# Reading a minibinder interface through its substitutions

The starting design is a 64-residue minibinder that lays its first and third helices and its N-terminal loop against a mostly helical target, a DUF2384 domain-containing protein from Mesorhizobium sp. All structures and binding effects here are computed, not measured.

Target sequence: MHVAAPDARQGAGQPTIPVELEAFFAVAEKWHLSTEEQITLLGSPGRSTFFKWKKEGGTPPPDTRERVSHMLGIWKSLRILFTQDERGEAWVRAKNRYFDGASALDVMLEGMSGIIRVRRYLDAQRGA

Starting binder: QFDEDFENMSESERAREYAEILLEIAIEAGKITDEEWKELIRELYDEPDPSGSLFRYVVRLFAQ

A model of the two together, with the target as the first chain:
Amino acid sequence: MHVAAPDARQGAGQPTIPVELEAFFAVAEKWHLSTEEQITLLGSPGRSTFFKWKKEGGTPPPDTRERVSHMLGIWKSLRILFTQDERGEAWVRAKNRYFDGASALDVMLEGMSGIIRVRRYLDAQRGA
Amino acid sequence: QFDEDFENMSESERAREYAEILLEIAIEAGKITDEEWKELIRELYDEPDPSGSLFRYVVRLFAQ
């Protein structure tokens, strides 16, 4: 314990959504994603909506929640595959021949299908 | 196949997964010590119904 009581949004009826958004923004910071990259990955909410989510949280639509789930899964897979001091940012930004010279991040920015392609690639690297 | 467990995962289970991500990032960023990380991971998985106070604490590690 170390803080004053949080507001009602976090304590009463929103058990997963604040953690989900905070996890997305924490990974976005680790990967040094620009505001435009973050907005695109979230399914292109309006800028005011995006900043509200970042500052106060919120209830993203189902498509956005699915995108975040896949992106966080990618982050977890990279932590599993590169367990040392490996930087996931370096991997997602590096040109990758499996994506025809595009980076994994470039592919993810194409949309939900791109995010899923990157997850499938990582699954294949694990021998699934 | 991706998240076959997704449809059966409770909101509490998903929150636990995402909190684990935040704890991993927090220890990497120096926001918590190794001993604090071990304790929080244990509490996260030992609680049959994790309280809002635990999850709120994990989120507040990143509040500005």

On the binder's first helix, Tyr18, Ile21, Leu22 and Ile25 cover a target surface that includes Val19, Ala23, Ala26, Leu72 and Trp75. Nearby binder glutamates pair with the target's Lys30, Lys76 and Arg79. The third helix contributes Phe55, Val59 and Phe62, while the loop reaches the target's Ser69 and Arg119.

Each trial alters the parent, meaning the best design so far. Substitutions always refer to the binder.

## Trial 1: V59W

Val59, on the third helix, rests against the target's Val19 and Glu22. Is predicted binding better or worse with V59W? Far worse, and the parent stays. No reliable bound arrangement emerges, probably because the bulky indole cannot fit where a compact valine sits.

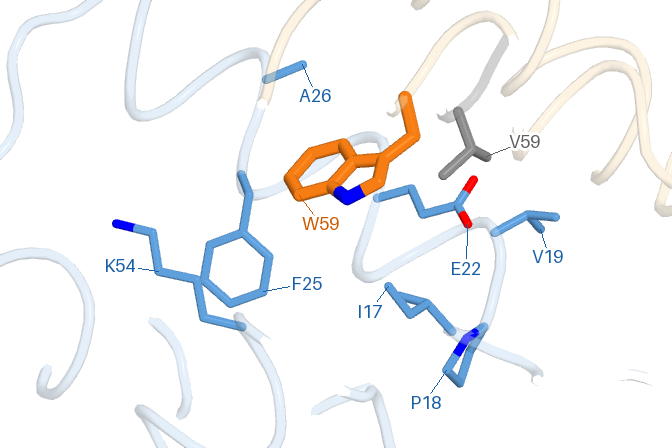
V59W near the target's Val19 and Glu22, with the old side chain gray, the new one orange and target residues blue. Throughout, dashed lines are the polar contacts of just the one model drawn; the text counts only contacts that most of the models share.

## Trial 2: Y18L

Tyr18, on the first helix, lies against the target's Val19, Glu20 and Leu72. Does Y18L improve predicted affinity? No, it is far poorer, and the substitution is dropped. The binder finds no convincing placement. Leucine is hydrophobic, but likely lacks the reach and flat face needed to bridge these two target helices.

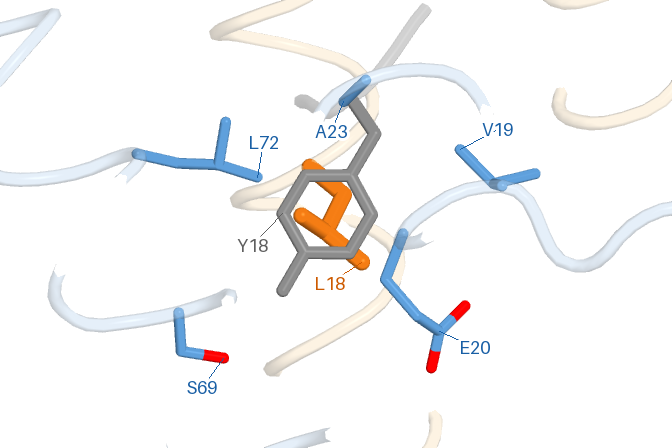
Y18L with the target's Val19, Glu20 and Leu72.

## Trial 3: G52P

Gly52, on the third helix, has no lasting contact with the target. Does G52P leave predicted binding unchanged? No, it rises sharply, and this variant becomes the parent. Pro52 makes no lasting contact either, but the binder shifts and its Leu22 gains the target's Val19. Replacing flexible glycine with proline may steady the start of the helix.

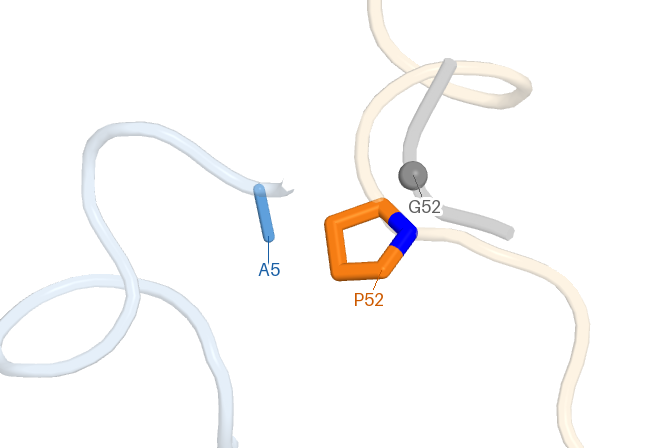
G52P beside the target's Ala5.

## Trial 4: A63R

Ala63, at the far end of the third helix, has no consistent partner on the target. Which way does predicted binding move with A63R? Upward, so Arg63 joins Pro52 in the parent. The binder repositions, and the arginine forms a salt bridge with the target's Glu22 and leans on Glu56. Its length and positive charge probably suit this acidic spot.

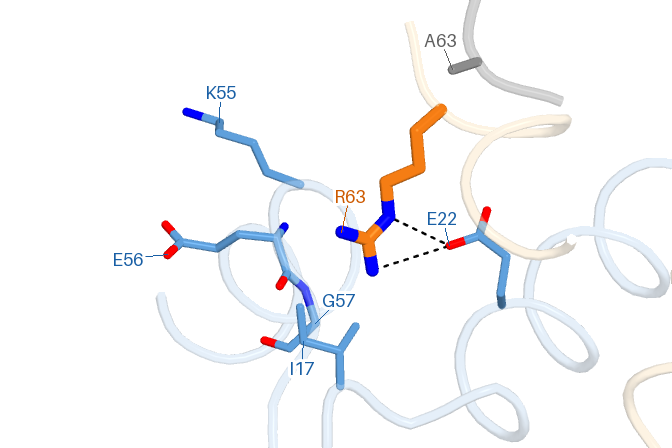
A63R with the target's Glu22 and Glu56.

## Trial 5: F6L

Phe6, in the N-terminal loop, sits against the target's Ser69. Does the F6L variant outperform the parent in predicted binding? No, they perform alike, and Phe6 stays. The binder shifts, placing Leu6 against the target's Leu72 and Lys76, while binder Phe2 loses a contact it has in the parent with Lys76. The exchanges may roughly cancel.

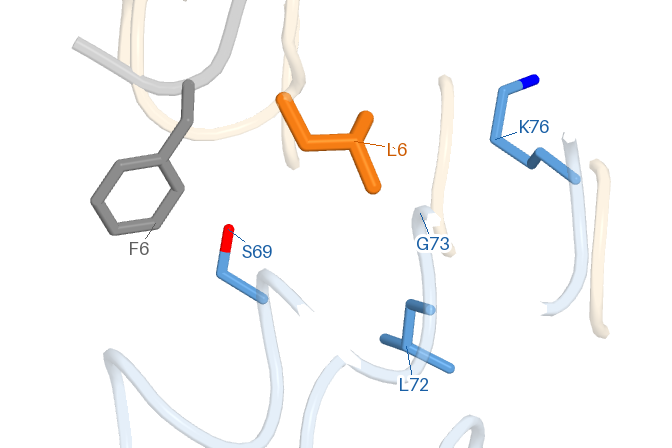
F6L near the target's Ser69, Leu72 and Lys76, with the old binder laid onto the new pose.

## Trial 6: E11D

In the parent, Glu11 on the first helix forms a salt bridge with the target's Arg65. Is modelled binding stronger or weaker with E11D? Neither, and the parent stands. The shorter aspartate only grazes the target's Thr16 and Arg65, suggesting that the full salt bridge adds little.

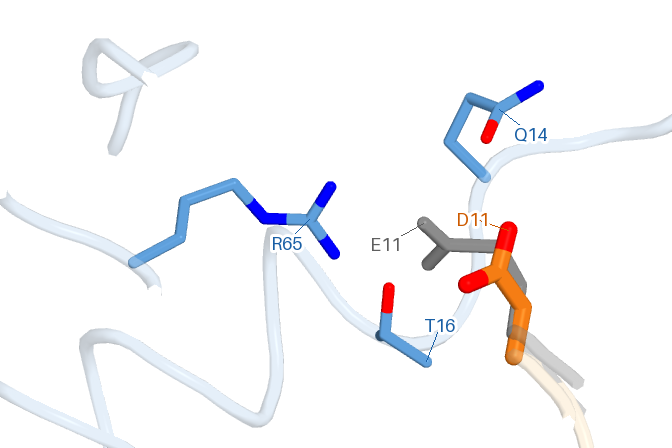
E11D with the target's Thr16 and Arg65.

## Trial 7: E7A

Glu7, in the N-terminal loop, makes no regular contact with the target. Does E7A give better computed affinity? No, it is about equal, so Glu7 remains. Alanine also stays clear of the target, and there seems to be little here to lose in this arrangement.

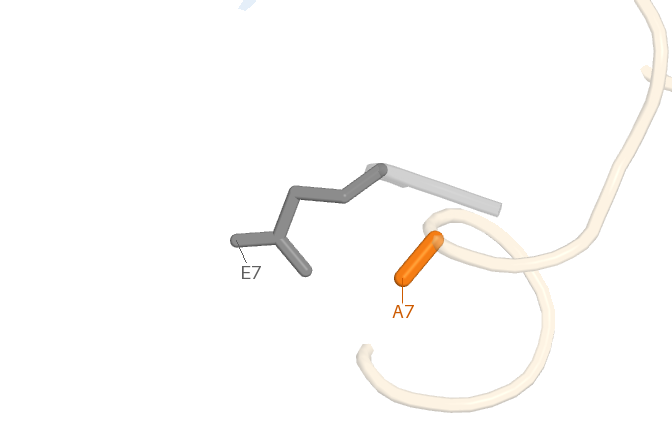
E7A, with no target residue close enough to be drawn.

## Trial 8: L40M

Leu40, on the second helix, touches the target's Met1. Does L40M leave expected binding unchanged? Yes, essentially, and the parent is kept. Met40 holds no steady contact, and binder Phe2 comes off the target's Lys76. Chain ends are often mobile, so touching Met1 may be worth little.

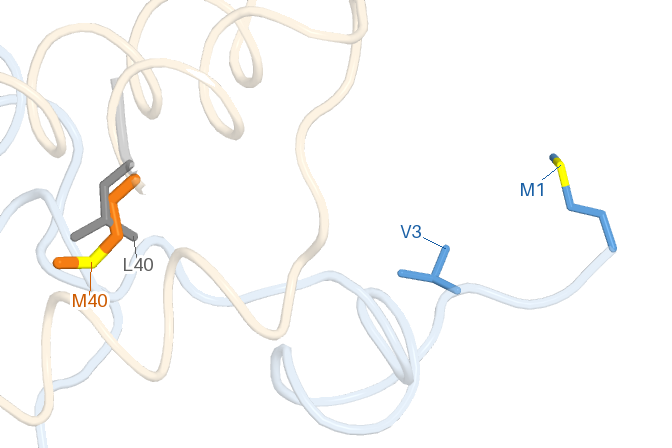
L40M near the target's Met1 and Val3.

## Trial 9: L22R

Leu22, on the first helix, nestles against the target's Val19, Glu22 and Ala23. Which direction does predicted binding take with L22R? Steeply downward, so leucine stays. No dependable complex is modelled. Although the target's Glu22 offers an opposite charge, a long, charged side chain is probably too costly to bury in this largely nonpolar site.

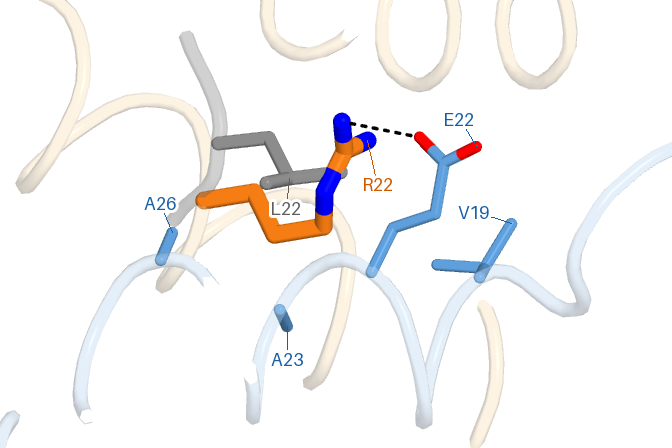
L22R among the target's Val19, Glu22, Ala23 and Ala26.

## Trial 10: F2W

The parent's Phe2, in the loop, lies on the target's Gly73 and Lys76. Is the F2W variant predicted to outperform the parent? No, they are comparable, and it is set aside. Trp2 keeps these contacts and adds a hydrogen bond to the backbone of target Ser69, while binder Arg63 loses the target's Glu56. This site apparently accepts a larger ring without rewarding it.

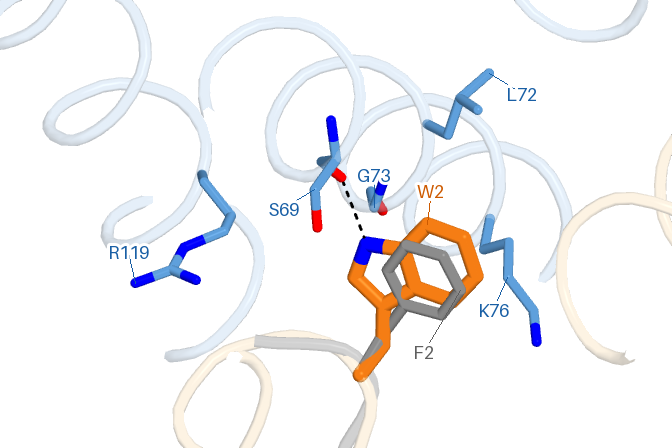
F2W with the target's Ser69, Gly73 and Lys76.

## Trial 11: Y57A

Tyr57, on the third helix, contacts the target's Val3. Does Y57A leave predicted binding better or worse? Neither, so the parent carries on. Alanine has no stable contact, again suggesting that the target's N-terminal tail contributes little.

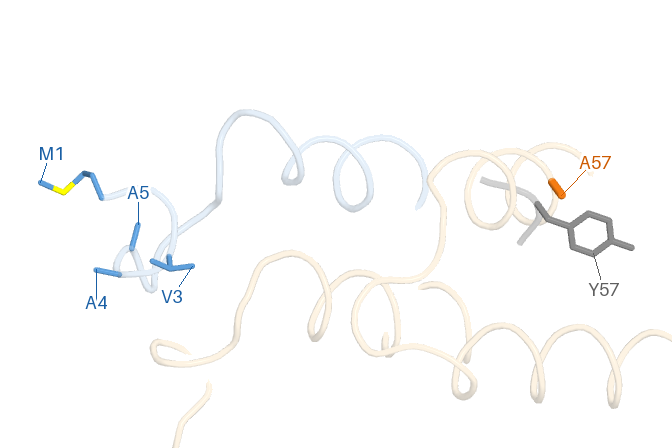
Y57A beside the target's Met1, Val3, Ala4 and Ala5.

## Trial 12: A19L

The binder's Ala19, on the first helix, just brushes the target's Val19. Does A19L improve modelled affinity? No, it is poorer, and alanine is retained. Leu19 does pack against that valine, but the binder shifts and its Phe2 loses the target's Lys76. That loss also occurs harmlessly elsewhere, so the likelier problem is added bulk disturbing the helix's fit.

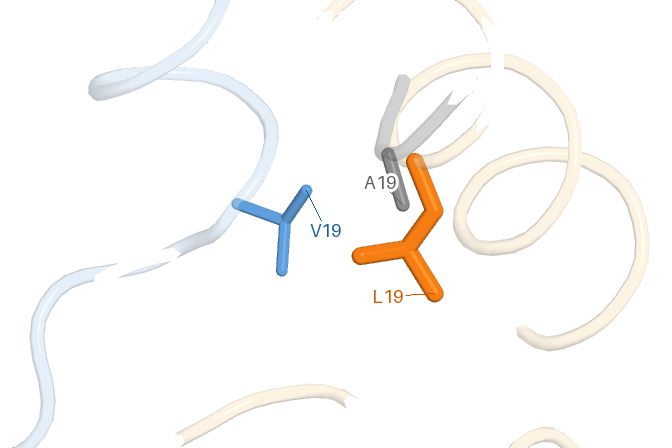
A19L against the target's Val19.

## Trial 13: E28D

Glu28, on the first helix, forms salt bridges with the target's Lys30 and Arg79 and lies near the like-charged Asp85. Is computed binding unchanged by E28D? Yes, about the same, and Glu28 stays. Asp28 keeps Arg79, loses Lys30 and remains near Asp85. Binder Glu24 gains the target's Trp75, while binder Phe2 leaves Lys76. Either acid seems adequate at this basic rim.

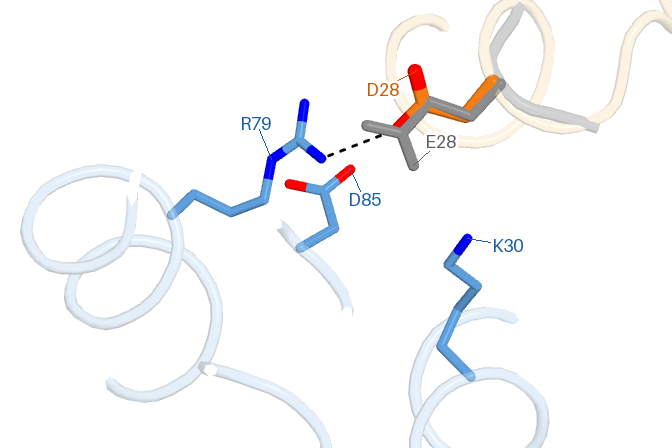
E28D with the target's Lys30, Arg79 and Asp85.

## Trial 14: F62L

Phe62, on the third helix, covers the target's Glu22 and Ala26. Which way does expected binding go with F62L? Downward, and the parent is retained. Leucine scarcely reaches either residue, the binder moves, and its Arg63 loses the target's Glu56. Leucine may give up the ring's packing without offering another interaction in return.

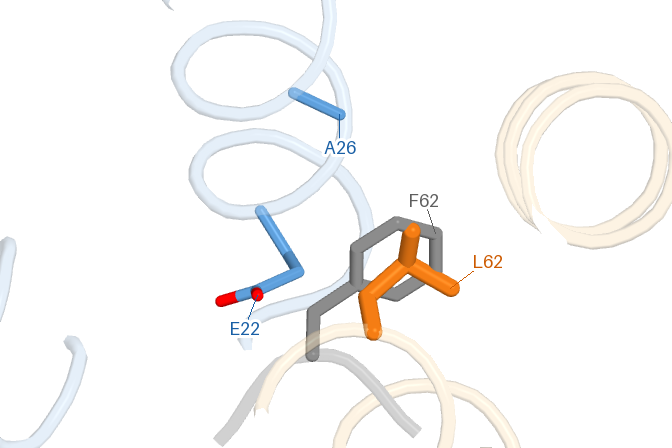
F62L with the target's Glu22 and Ala26.

## Trial 15: E39Q

Glu39, on the second helix, rests on the target's Met1. Does the E39Q variant beat the parent in predicted binding? No, they come out level, and it is not adopted. Gln39 has no persistent contact, and binder Phe2 loses the target's Lys76. Neither the charge nor the tail contact appears important.

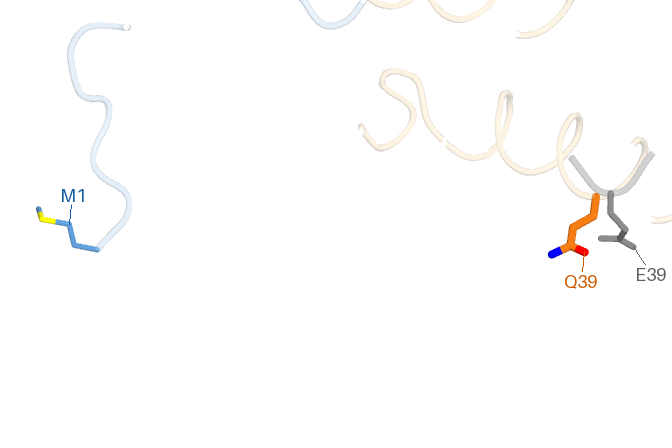
E39Q near the target's Met1.

## Trial 16: E11R and I25V

On the first helix, Glu11 pairs with the target's Arg65, and Ile25 fits against its Ala26, Lys30 and Trp75. Is predicted binding better or worse with E11R and I25V together? Far worse, so both are discarded. No credible docking remains. Arg11 could repel the target's Arg65, and the smaller Val25 could leave a gap, but their effects cannot be separated.

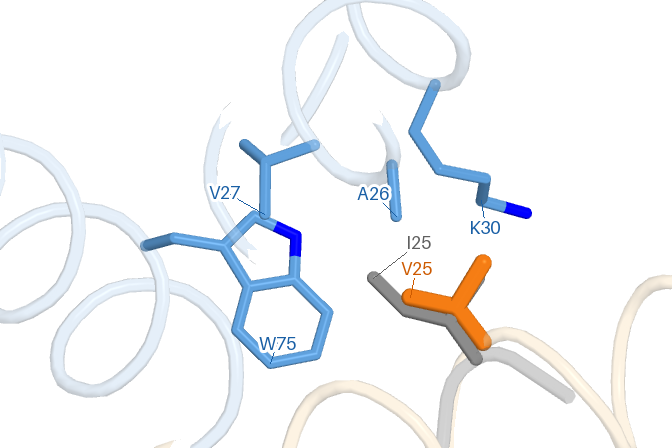
I25V with the target's Ala26, Lys30 and Trp75.

## Trial 17: E4T and F62S

Glu4, in the loop, has no settled target contact, while Phe62 lies on the target's Glu22 and Ala26. Do E4T and F62S together give better predicted affinity? Yes, and both are carried forward.

The binder shifts. Thr4 packs against the target's Lys76, hydrogen-bonds to Arg126 and makes a backbone hydrogen bond with Arg119. Ser62 touches and hydrogen-bonds to the target's Glu22, which leucine's side chain cannot do. Binder Asp3 and Glu7 gain salt bridges with target Arg126 and Arg119, respectively, and binder Phe6 reaches Gly73. Binder Phe2 and Arg63 lose Lys76 and Glu56, respectively. The new polar contacts plausibly outweigh the losses, but neither substitution can be credited alone.

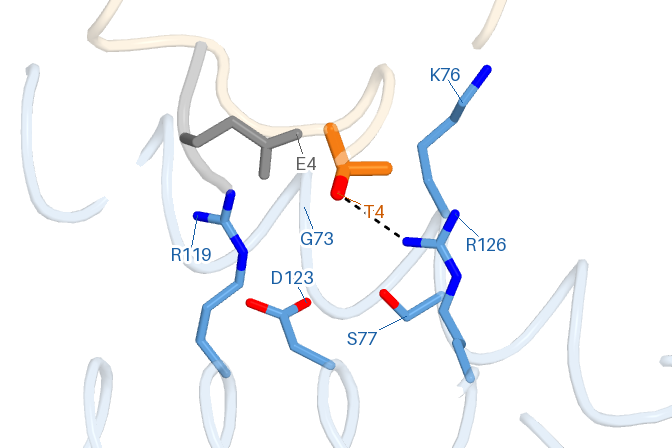
E4T near the target's Lys76, Arg119 and Arg126, with the old binder laid onto the new pose.

## The resulting design

The best design carries E4T, G52P, F62S and A63R. It is predicted to bind far better than the starting design, with a confidently modelled interface.

Final binder: QFDTDFENMSESERAREYAEILLEIAIEAGKITDEEWKELIRELYDEPDPSPSLFRYVVRLSRQ

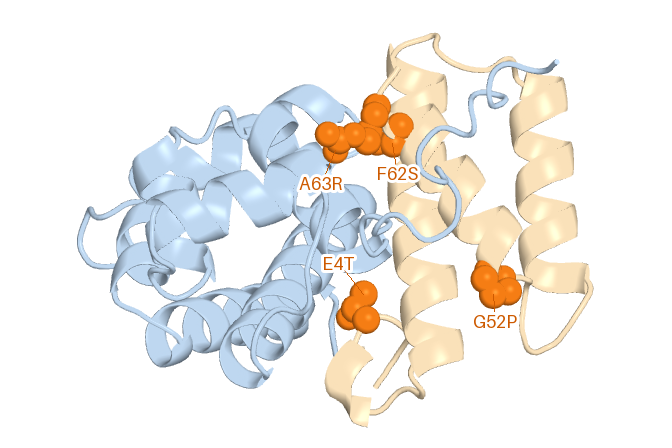
The final complex, with the target pale blue, the binder pale orange and side chains that differ from the start as orange spheres.

## What this target wants from a binder

The predictions favor a closely fitted nonpolar center over the target's Val19, Ala23, Ala26, Leu72 and Trp75. On the binder, that means a broad aromatic at 18, leucine at 22, compact valine at 59 and small alanine at 19. Ile21 and Ile25 complete this surface, though neither is tested alone. Proline is favored at 52, probably for its effect on the backbone.

Around that center, the predictions favor complementary polar groups. Binder Arg63 meets the target's Glu22, and acids at binder positions 24 and 28 meet Arg79. An acidic N-terminal loop faces the target's Arg119 and Arg126, with the hydrogen-bonding Thr4 and Ser62 supported only as a pair.

The models disfavor extra bulk at binder positions 19 and 59, arginine at 22, leucine at 18 or 62, and E11R combined with I25V. Contacts with the target's N-terminal tail appear dispensable.